# Designing a minibinder against an archaeal TIGR00725 family protein

The target is an archaeal protein of the TIGR00725 family, possibly a single domain of it, and the binder is a 70-residue minibinder.

Target sequence: MHNKSVVAIGASSDPHPFPKAIRKTREFAKTLSKYKDEVVLLTGGDGGLMRIACEEFVKRGGTTIGIIPLEDETIGGEHPRYNPYNTIRIFTGVTYQARSIQIARSCNAMVILGGGAGTIIEAFLAYLYQKPLIALTNTGYPSDRLVIFWEDGYLDHRKITKAYFVEDPVEAAELAYRLVRSRS

Starting binder: SETLEKVEEGVEELGDFKAAGKQMVESIKSGELTKEYQALFVKVYMAMMPNPPPELKKALEKLKKEIESS

Structure prediction before any mutation:
């Protein structure tokens, strides 16, 4: 009841995301919400694809956690990066890059919905913290290139954990649930 | 509670994790979060720290259990 598994999201805060990334993000969050009694969604608490995922999940009765960096403590209201769909906001007191470590450490699995440098950093941190990684492909974002770095399902010689590159957001959500169920 | 007071004391000695810990303690004291959300906050807070002080870790685990059983 109180021991829900944590699925973290790496996603763009771009206020005007690509339409196909929006559609994939909505389908991912909708599908994952079938498991809302077992899973919480954890994000950087920001706008863009993060807000879209949180909105879909919360509207379907899910719980979301926003990991808020120092720079964003005063963002609210009409700010383009404001995300009102954080059920719990955790104000970290650390800057953006340090906050990414806290996201990766806090989750049972990480899903990349599409993004740039910050999203890519979080994918690598997930690997280093031994968290299963699921990355959507064909999102239109630089994170689509993550697959280039993986060979035979692992990033480097350490073979810490496997990553999964998935085009279908429904498949990604089902896989995320399966992976956190076995790891919680 | 005594467990919450021990957590509060331990959190005051932290660096990068102090702010989130103080917020967690205040949210529990205020009662604004449901018991479920309080336990979730404690779980996530523990998970983000790589090497918490042993006494603080023990107090956090006990606090989570107390919240879950209340």
């Amino acid at each position: 009841m109180h021991n829900k598994s944590v699925v973290a999201i790496g996603a763009s805060s771009d206020p005007h995301p690509f339409p196909k990334a929006i559609r994939k993000t909505r389908e991912f969050a909708k599908t994952l919400s079938k498991y809302k009694d077992e899973v919480v969604l954890l994000t950087g608490g920001d706008g863009g694809l993060m807000r879209i995922a949180c909105e879909e999940f919360v509207k379907r009765g899910g719980t979301t956690i926003g990991i808020i960096p120092l720079e964003d403590e005063t963002i609210g209201g009409e700010h383009p990066r404001y995300n009102p769909y954080n059920t719990i906001r955790i104000f970290t007191g650390v800057t953006y890059q340090a906050r990414s470590i806290q996201i990766a450490r806090s989750c049972n699995a990480m899903v990349i919905l599409g993004g740039g440098a910050g999203t890519i950093i979080e994918a690598f941190l997930a690997y280093l913290y031994q968290k299963p990684l699921i990355a959507l492909t064909n999102t239109g974002y630089p994170s689509d290139r993550l697959v280039i770095f993986w060979e035979d399902g692992y990033l480097d010689h350490r073979k810490i954990t496997k990553a999964y590159f998935v085009e279908d957001p429904v498949e990604a959500a089902e896989l995320a649930y399966r992976l956190v169920r076995s790891r919680s | 509670s005594e467990t919450l007071e021990k957590v509060e004391e331990g959190v005051e000695e932290l660096g990068d994790f102090k702010a989130a810990g103080k917020q967690m303690v205040e949210s529990i004291k205020s009662g604004e979060l449901t018991k479920e959300y309080q336990a979730l906050f404690v779980k996530v807070y523990m998970a983000m720290m790589p090497n918490p002080p042993p006494e603080l870790k023990k107090a956090l685990e006990k606090l989570k259990k107390e919240i879950e059983s209340s």

The site on the target centres on strands carrying Val40, Thr63, Ile65, Ile88 and Ile90. It is bordered by the N-terminal loop around Lys4 and a helix bearing Gln102, Arg105 and Ser106. The binder meets it mainly through its third helix. All structures and binding changes described here are computational predictions, not experimental observations.

## Round 1: Glu36 to Trp

Mutating binder Glu36 to Trp is predicted to be severely damaging. The glutamate, on the third helix, forms a salt bridge with target Lys4, which an indole cannot do. The variant has no reliable placement on the target, so the cause is uncertain. The starting design remains the current lead.

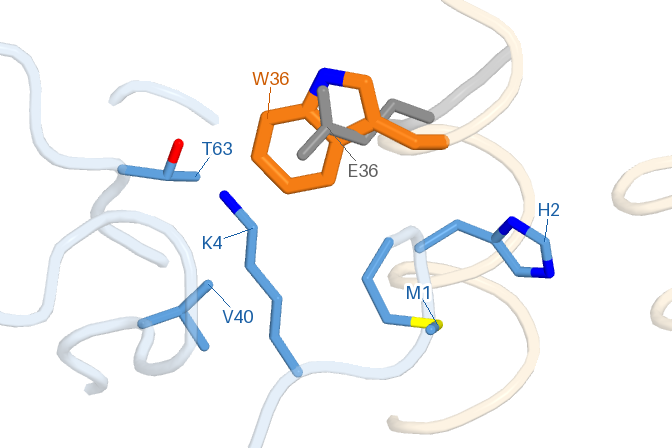
Glu36 to Trp near target Lys4, Val40 and Thr63, with the old side chain gray, the new one orange and target residues blue. These views use one predicted model apiece and draw its polar contacts as dashes; the text follows the consensus of the predictions, so the two can differ.

## Round 2: Tyr37 to Gln, Leu40 to Ala and Phe41 to His

With binder Tyr37 changed to Gln, Leu40 to Ala and Phe41 to His, the modelled interface improves. Tyr37 lies against target Thr63, Thr87 and Ile88, whereas Gln37 concentrates on Thr63 and hydrogen-bonds to it. Ala40 only grazes target Val40 and Ile65, which the leucine covers. His41 keeps the phenylalanine's contact with target Ile90 and adds Ile88.

Less bulk may let the helix settle better on the strands, though no single mutation can be credited. All three are carried forward.

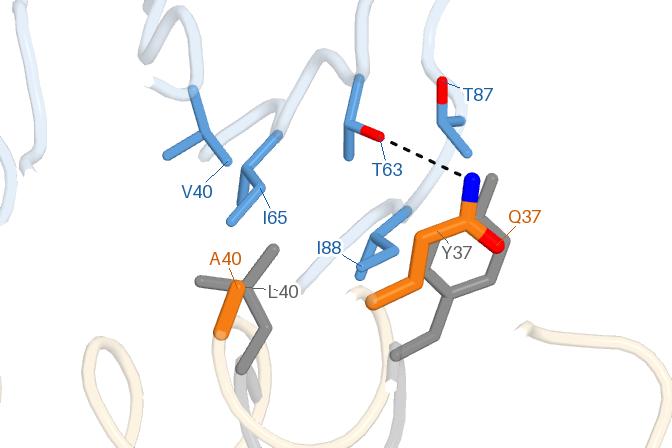
Tyr37 to Gln and Leu40 to Ala, with target Val40, Thr63, Ile65, Thr87 and Ile88.

## Round 3: Glu36 to Trp and Met48 to Phe

Changing binder Glu36 to Trp and Met48 to Phe is expected to reduce affinity sharply. Trp36 trades the glutamate's contact with target Met1 for Asp37 through Val40 and Thr63. Phe48 keeps the methionine's contacts with target Ile90, Thr92 and Gln102 and reaches Ile67, but the backbone hydrogen bond to Gln102 disappears.

A rigid ring may fit poorly where a flexible methionine sits, although the two mutations are not separated here. Neither is kept.

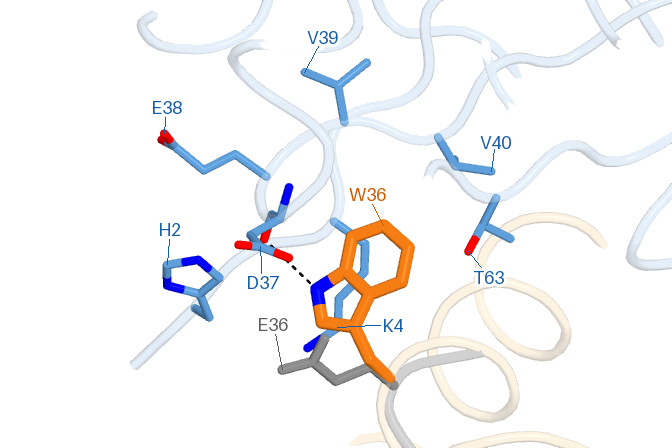
Glu36 to Trp, with target Lys4, Asp37, Glu38, Val40 and Thr63.

## Round 4: His41 to Ser and Lys43 to Gln

The modelled interface deteriorates when binder His41 becomes Ser and Lys43 becomes Gln. Serine still touches target Ile88 but no longer Ile90, probably leaving some hydrophobic surface uncovered. Gln43 keeps the lysine's hydrogen bond to the target Lys4 backbone while exchanging contact with Val6 for Asn3. The current lead stands.

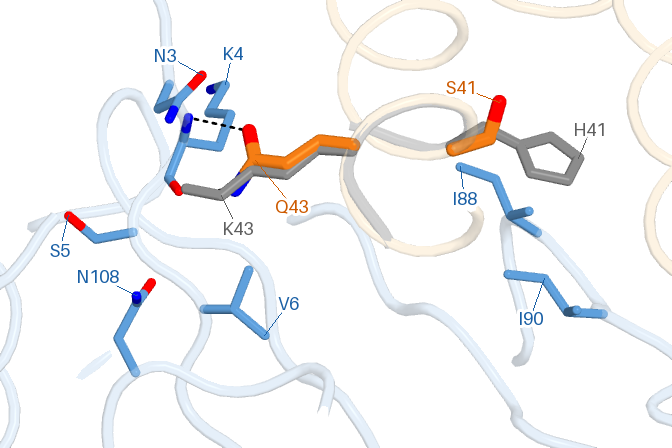
Lys43 to Gln and His41 to Ser, with target Asn3, Lys4, Val6, Ile88 and Ile90.

## Round 5: Lys43 to Gln

On its own, binder Lys43 to Gln is predicted to be tolerated, with essentially no change. The side chain again moves from target Val6 to Asn3 and holds the Lys4 backbone, so the positive charge seems dispensable. This points to Ser41 as the likely liability in round 4. The mutation is not adopted in this round.

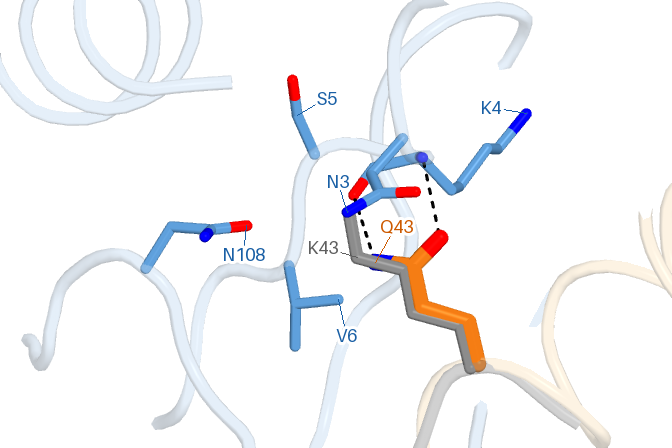
Lys43 to Gln, with target Asn3, Lys4 and Val6.

## Round 6: Lys43 to Gln and Ala47 to Gly

Pairing binder Lys43 to Gln with Ala47 to Gly is expected to enhance affinity. Gln43 still bonds to the target Lys4 backbone. Gly47 gives up the alanine's contact with target Ser106 but preserves the backbone hydrogen bond to Arg105. The backbones of binder Val44 and Met48 now bond to Ser106, and Val44 reaches target Leu42.

Since Gln43 alone is neutral, the glycine probably supplies the gain, perhaps by letting the end of the helix approach more closely. Both mutations join the current lead.

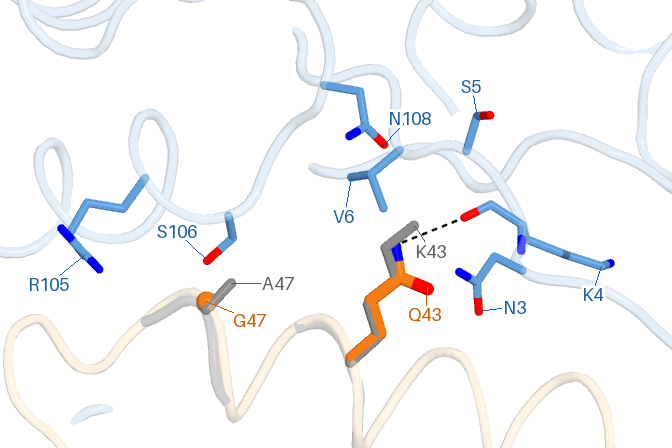
Lys43 to Gln and Ala47 to Gly, with target Lys4, Arg105 and Ser106.

## Round 7: Glu36 to Trp

In this background, binder Glu36 to Trp is predicted to be advantageous. The glutamate rests against target Met1 and Lys4. The indole spreads over target Lys4, Asp37, Glu38, Val40 and Thr63 and hydrogen-bonds to the Asp37 backbone. Binder Glu68 now forms a salt bridge with Lys4, although binder Lys64 also comes near that positive charge.

The same mutation fares badly in round 1, so its value depends on context, plausibly on the smaller residues now at binder positions 37, 40 and 47. Trp36 is carried forward.

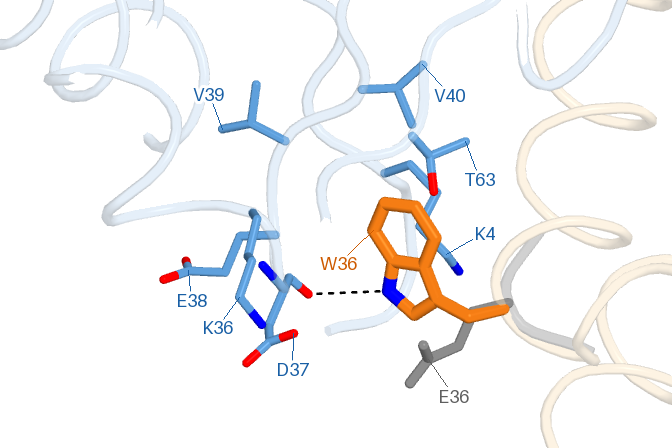
Glu36 to Trp, with target Lys4, Asp37, Glu38, Val40 and Thr63.

## Round 8: Trp36 to Glu and Val44 to Ile

Returning binder Trp36 to Glu while changing Val44 to Ile makes the modelled interface deteriorate markedly. Glu36 only brushes target Met1 and Lys4, and binder Gln37 loses its hydrogen bond to target Thr63. Ile44 adds target Val6 to the valine's contacts with Ile65 and Ile90.

Losing the indole probably explains part of the drop, and the extra methyl group may also crowd the helix. The current lead is unchanged.

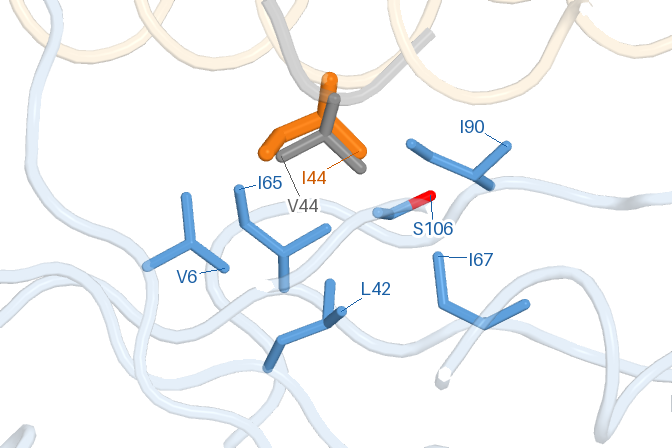
Val44 to Ile, with target Val6, Ile65 and Ile90.

## Round 9: Gln23 to Asp and Leu33 to Val

Binder Gln23 to Asp together with Leu33 to Val is predicted to be highly damaging. Gln23, on the second helix, hydrogen-bonds to the backbone of target Arg89 and Phe91, while Leu33, in a loop, lies on target Ile88. In the variant the binder shifts, with Asp23 forming salt bridges to target Lys131 and Arg183 and Val33 skimming Arg105 and Tyr129.

Aspartate is shorter and lacks the amide donor, which may release the binder from the strand edge, but the valine could contribute too. Both are discarded.

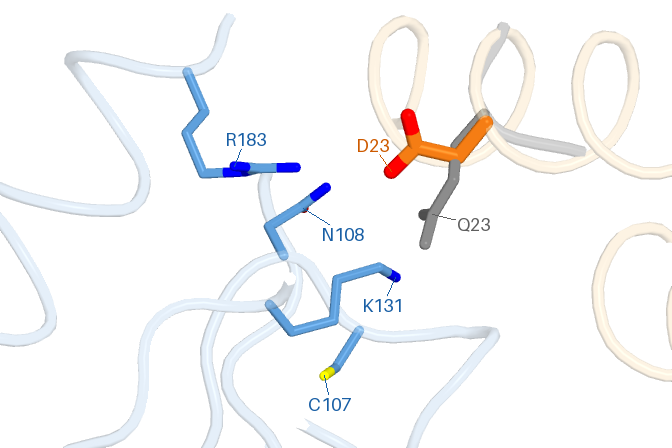
Gln23 to Asp, with the old binder laid onto the new pose near target Lys131 and Arg183.

## Round 10: Met48 to His

Replacing binder Met48 with His is expected to reduce affinity greatly. Histidine still touches target Gln102 and gains a hydrogen bond to Ser106, but leaves Ile90 and Thr92 and loses the backbone bond to Gln102. Binder Phe17 also comes away from target Thr92, Val94 and Gln102.

Taken with round 3, this suggests that a flexible, nonpolar chain suits the spot better than a ring. Met48 stays.

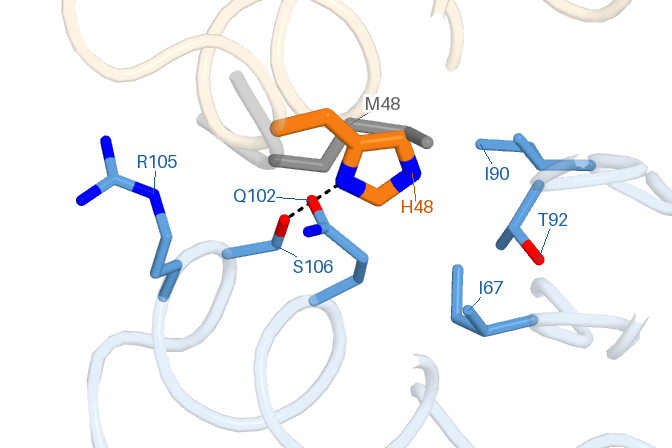
Met48 to His, with target Ile90, Thr92, Gln102 and Ser106.

## Round 11: Gln43 to Val

Binder Gln43 to Val is predicted to be very damaging. The glutamine lies along target Asn3 and Lys4 and bonds to the Lys4 backbone. The variant yields no dependable pose, but a short, branched hydrocarbon cannot offer the hydrogen bond that both Lys and Gln provide. Gln43 is retained.

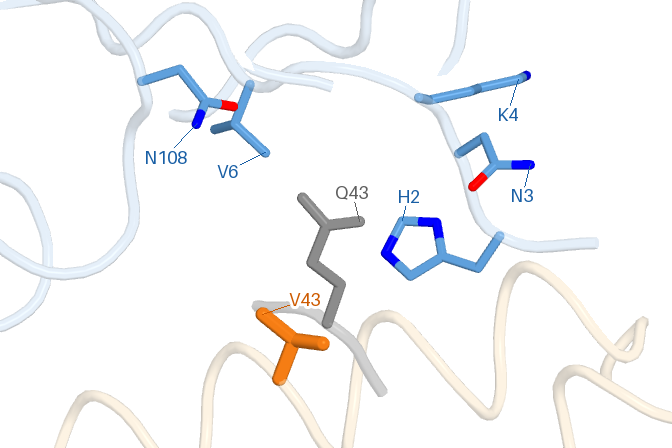
Gln43 to Val, with target Asn3, Lys4 and Val6.

## Round 12: Val44 to Lys and Glu68 to Asp

With binder Val44 mutated to Lys and Glu68 to Asp, the modelled interface deteriorates drastically. No trustworthy pose emerges, so only the old contacts can guide us. Val44 sits on target Ile65 and Ile90, where burying a charge should be costly. Aspartate keeps the charge of Glu68, on the fourth helix, but has less reach toward target Lys4. The lysine is the likelier cause, and neither mutation is kept.

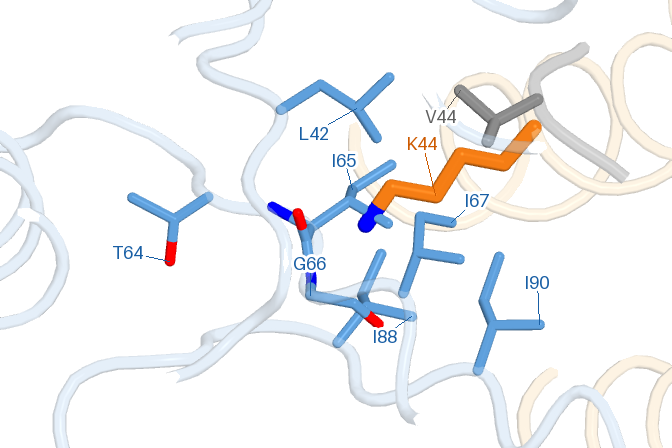
Val44 to Lys, with the variant laid onto the earlier design's pose near target Leu42, Ile65 and Ile90.

## Round 13: Glu68 to Asn

Binder Glu68 to Asn is expected to leave affinity about the same. The salt bridge to target Lys4 gives way to hydrogen bonds with Lys4 and the His2 backbone, and binder Lys64 is no longer close to Lys4. These changes may offset one another, and the charge appears unnecessary. The current lead keeps Glu68.

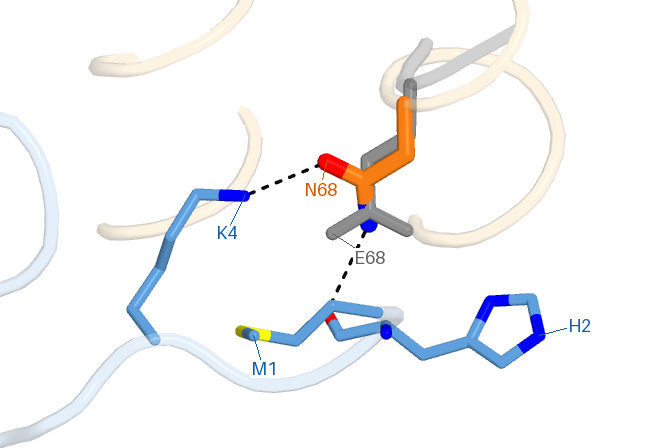
Glu68 to Asn, with target Met1, His2 and Lys4.

## Round 14: Leu33 to Phe

Changing binder Leu33 to Phe is predicted to be tolerated, with no clear gain. The ring keeps the leucine's contact with target Ile88 and extends to Thr87. This edge of the site seems to accept extra bulk without rewarding it, and Leu33 stays.

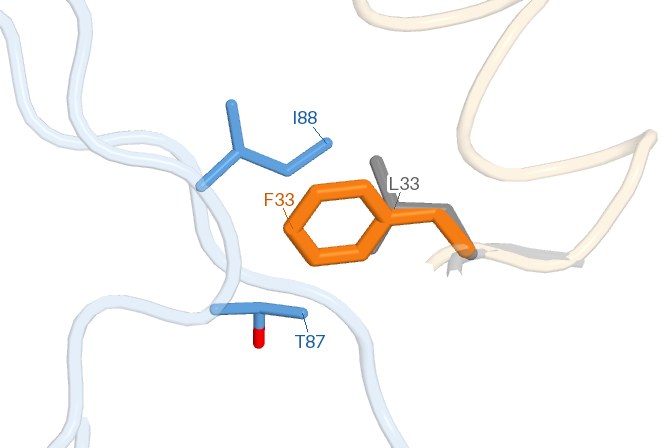
Leu33 to Phe, with target Thr87 and Ile88.

## Round 15: Ala20 to Gly, Gln37 to Ser and Ala40 to Ser

Mutating binder Ala20 to Gly, Gln37 to Ser and Ala40 to Ser is expected to reduce affinity substantially. Ala20 lightly touches target Ile90 and Phe91, whereas Gly20 makes a main-chain hydrogen bond with Phe91. Ser37 still bonds to target Thr63 but no longer lies against it, and Ser40 keeps the alanine's faint contacts with target Lys4, Val40 and Ile65. Binder Phe17 leaves target Thr92 and Val94, and binder Met48 loses its backbone bond to target Gln102.

Glycine may loosen the second helix, and a hydroxyl may be unwelcome beside the hydrophobic strands, but the effects cannot be separated. None is carried forward.

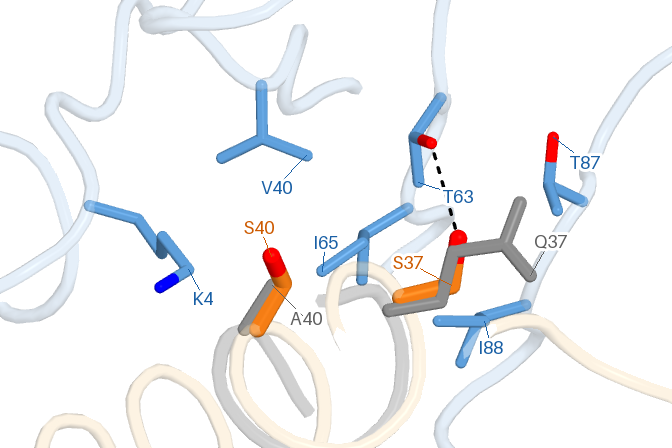
Gln37 to Ser and Ala40 to Ser, with target Lys4, Val40, Thr63 and Ile65.

## The final design

The best design is the one from round 7, carrying Trp36, Gln37, Ala40, His41, Gln43 and Gly47. It is predicted to be far better than the starting binder, and its interface is modelled with confidence.

Final binder: SETLEKVEEGVEELGDFKAAGKQMVESIKSGELTKWQQAAHVQVYMGMMPNPPPELKKALEKLKKEIESS

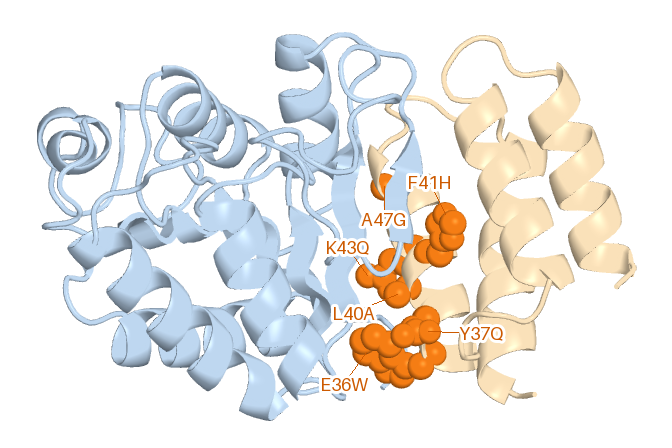
The whole final complex, with the target pale blue, the binder pale orange and side chains that differ from the start as orange spheres.

## What this target wants from a binder

The predictions favor a third helix that lies close to the target's strands, with Ala at binder position 40, Gly at 47 and a compact, nonpolar Val44 over target Ile65 and Ile90. Binder Met48 and His41 complete the cover of Ile90, and binder Phe17 rests on target Thr92, Val94 and Gln102. In that setting, Trp suits binder position 36.

Around this core, they favor long hydrogen-bonding side chains: binder Gln23 for the target's Arg89 and Phe91 backbone, Gln37 for target Thr63, and Gln or Lys at binder position 43 for the target's Lys4 backbone. There is latitude at binder position 33 (Leu or Phe) and position 68 (Glu or Asn).

The clearest changes to avoid are His at binder position 48, Val at 43, Ser at 41, and Trp36 added to the bulkier starting helix. Phe48, Ile or Lys at 44, and Asp23 are also suspect, though each appears only alongside another mutation.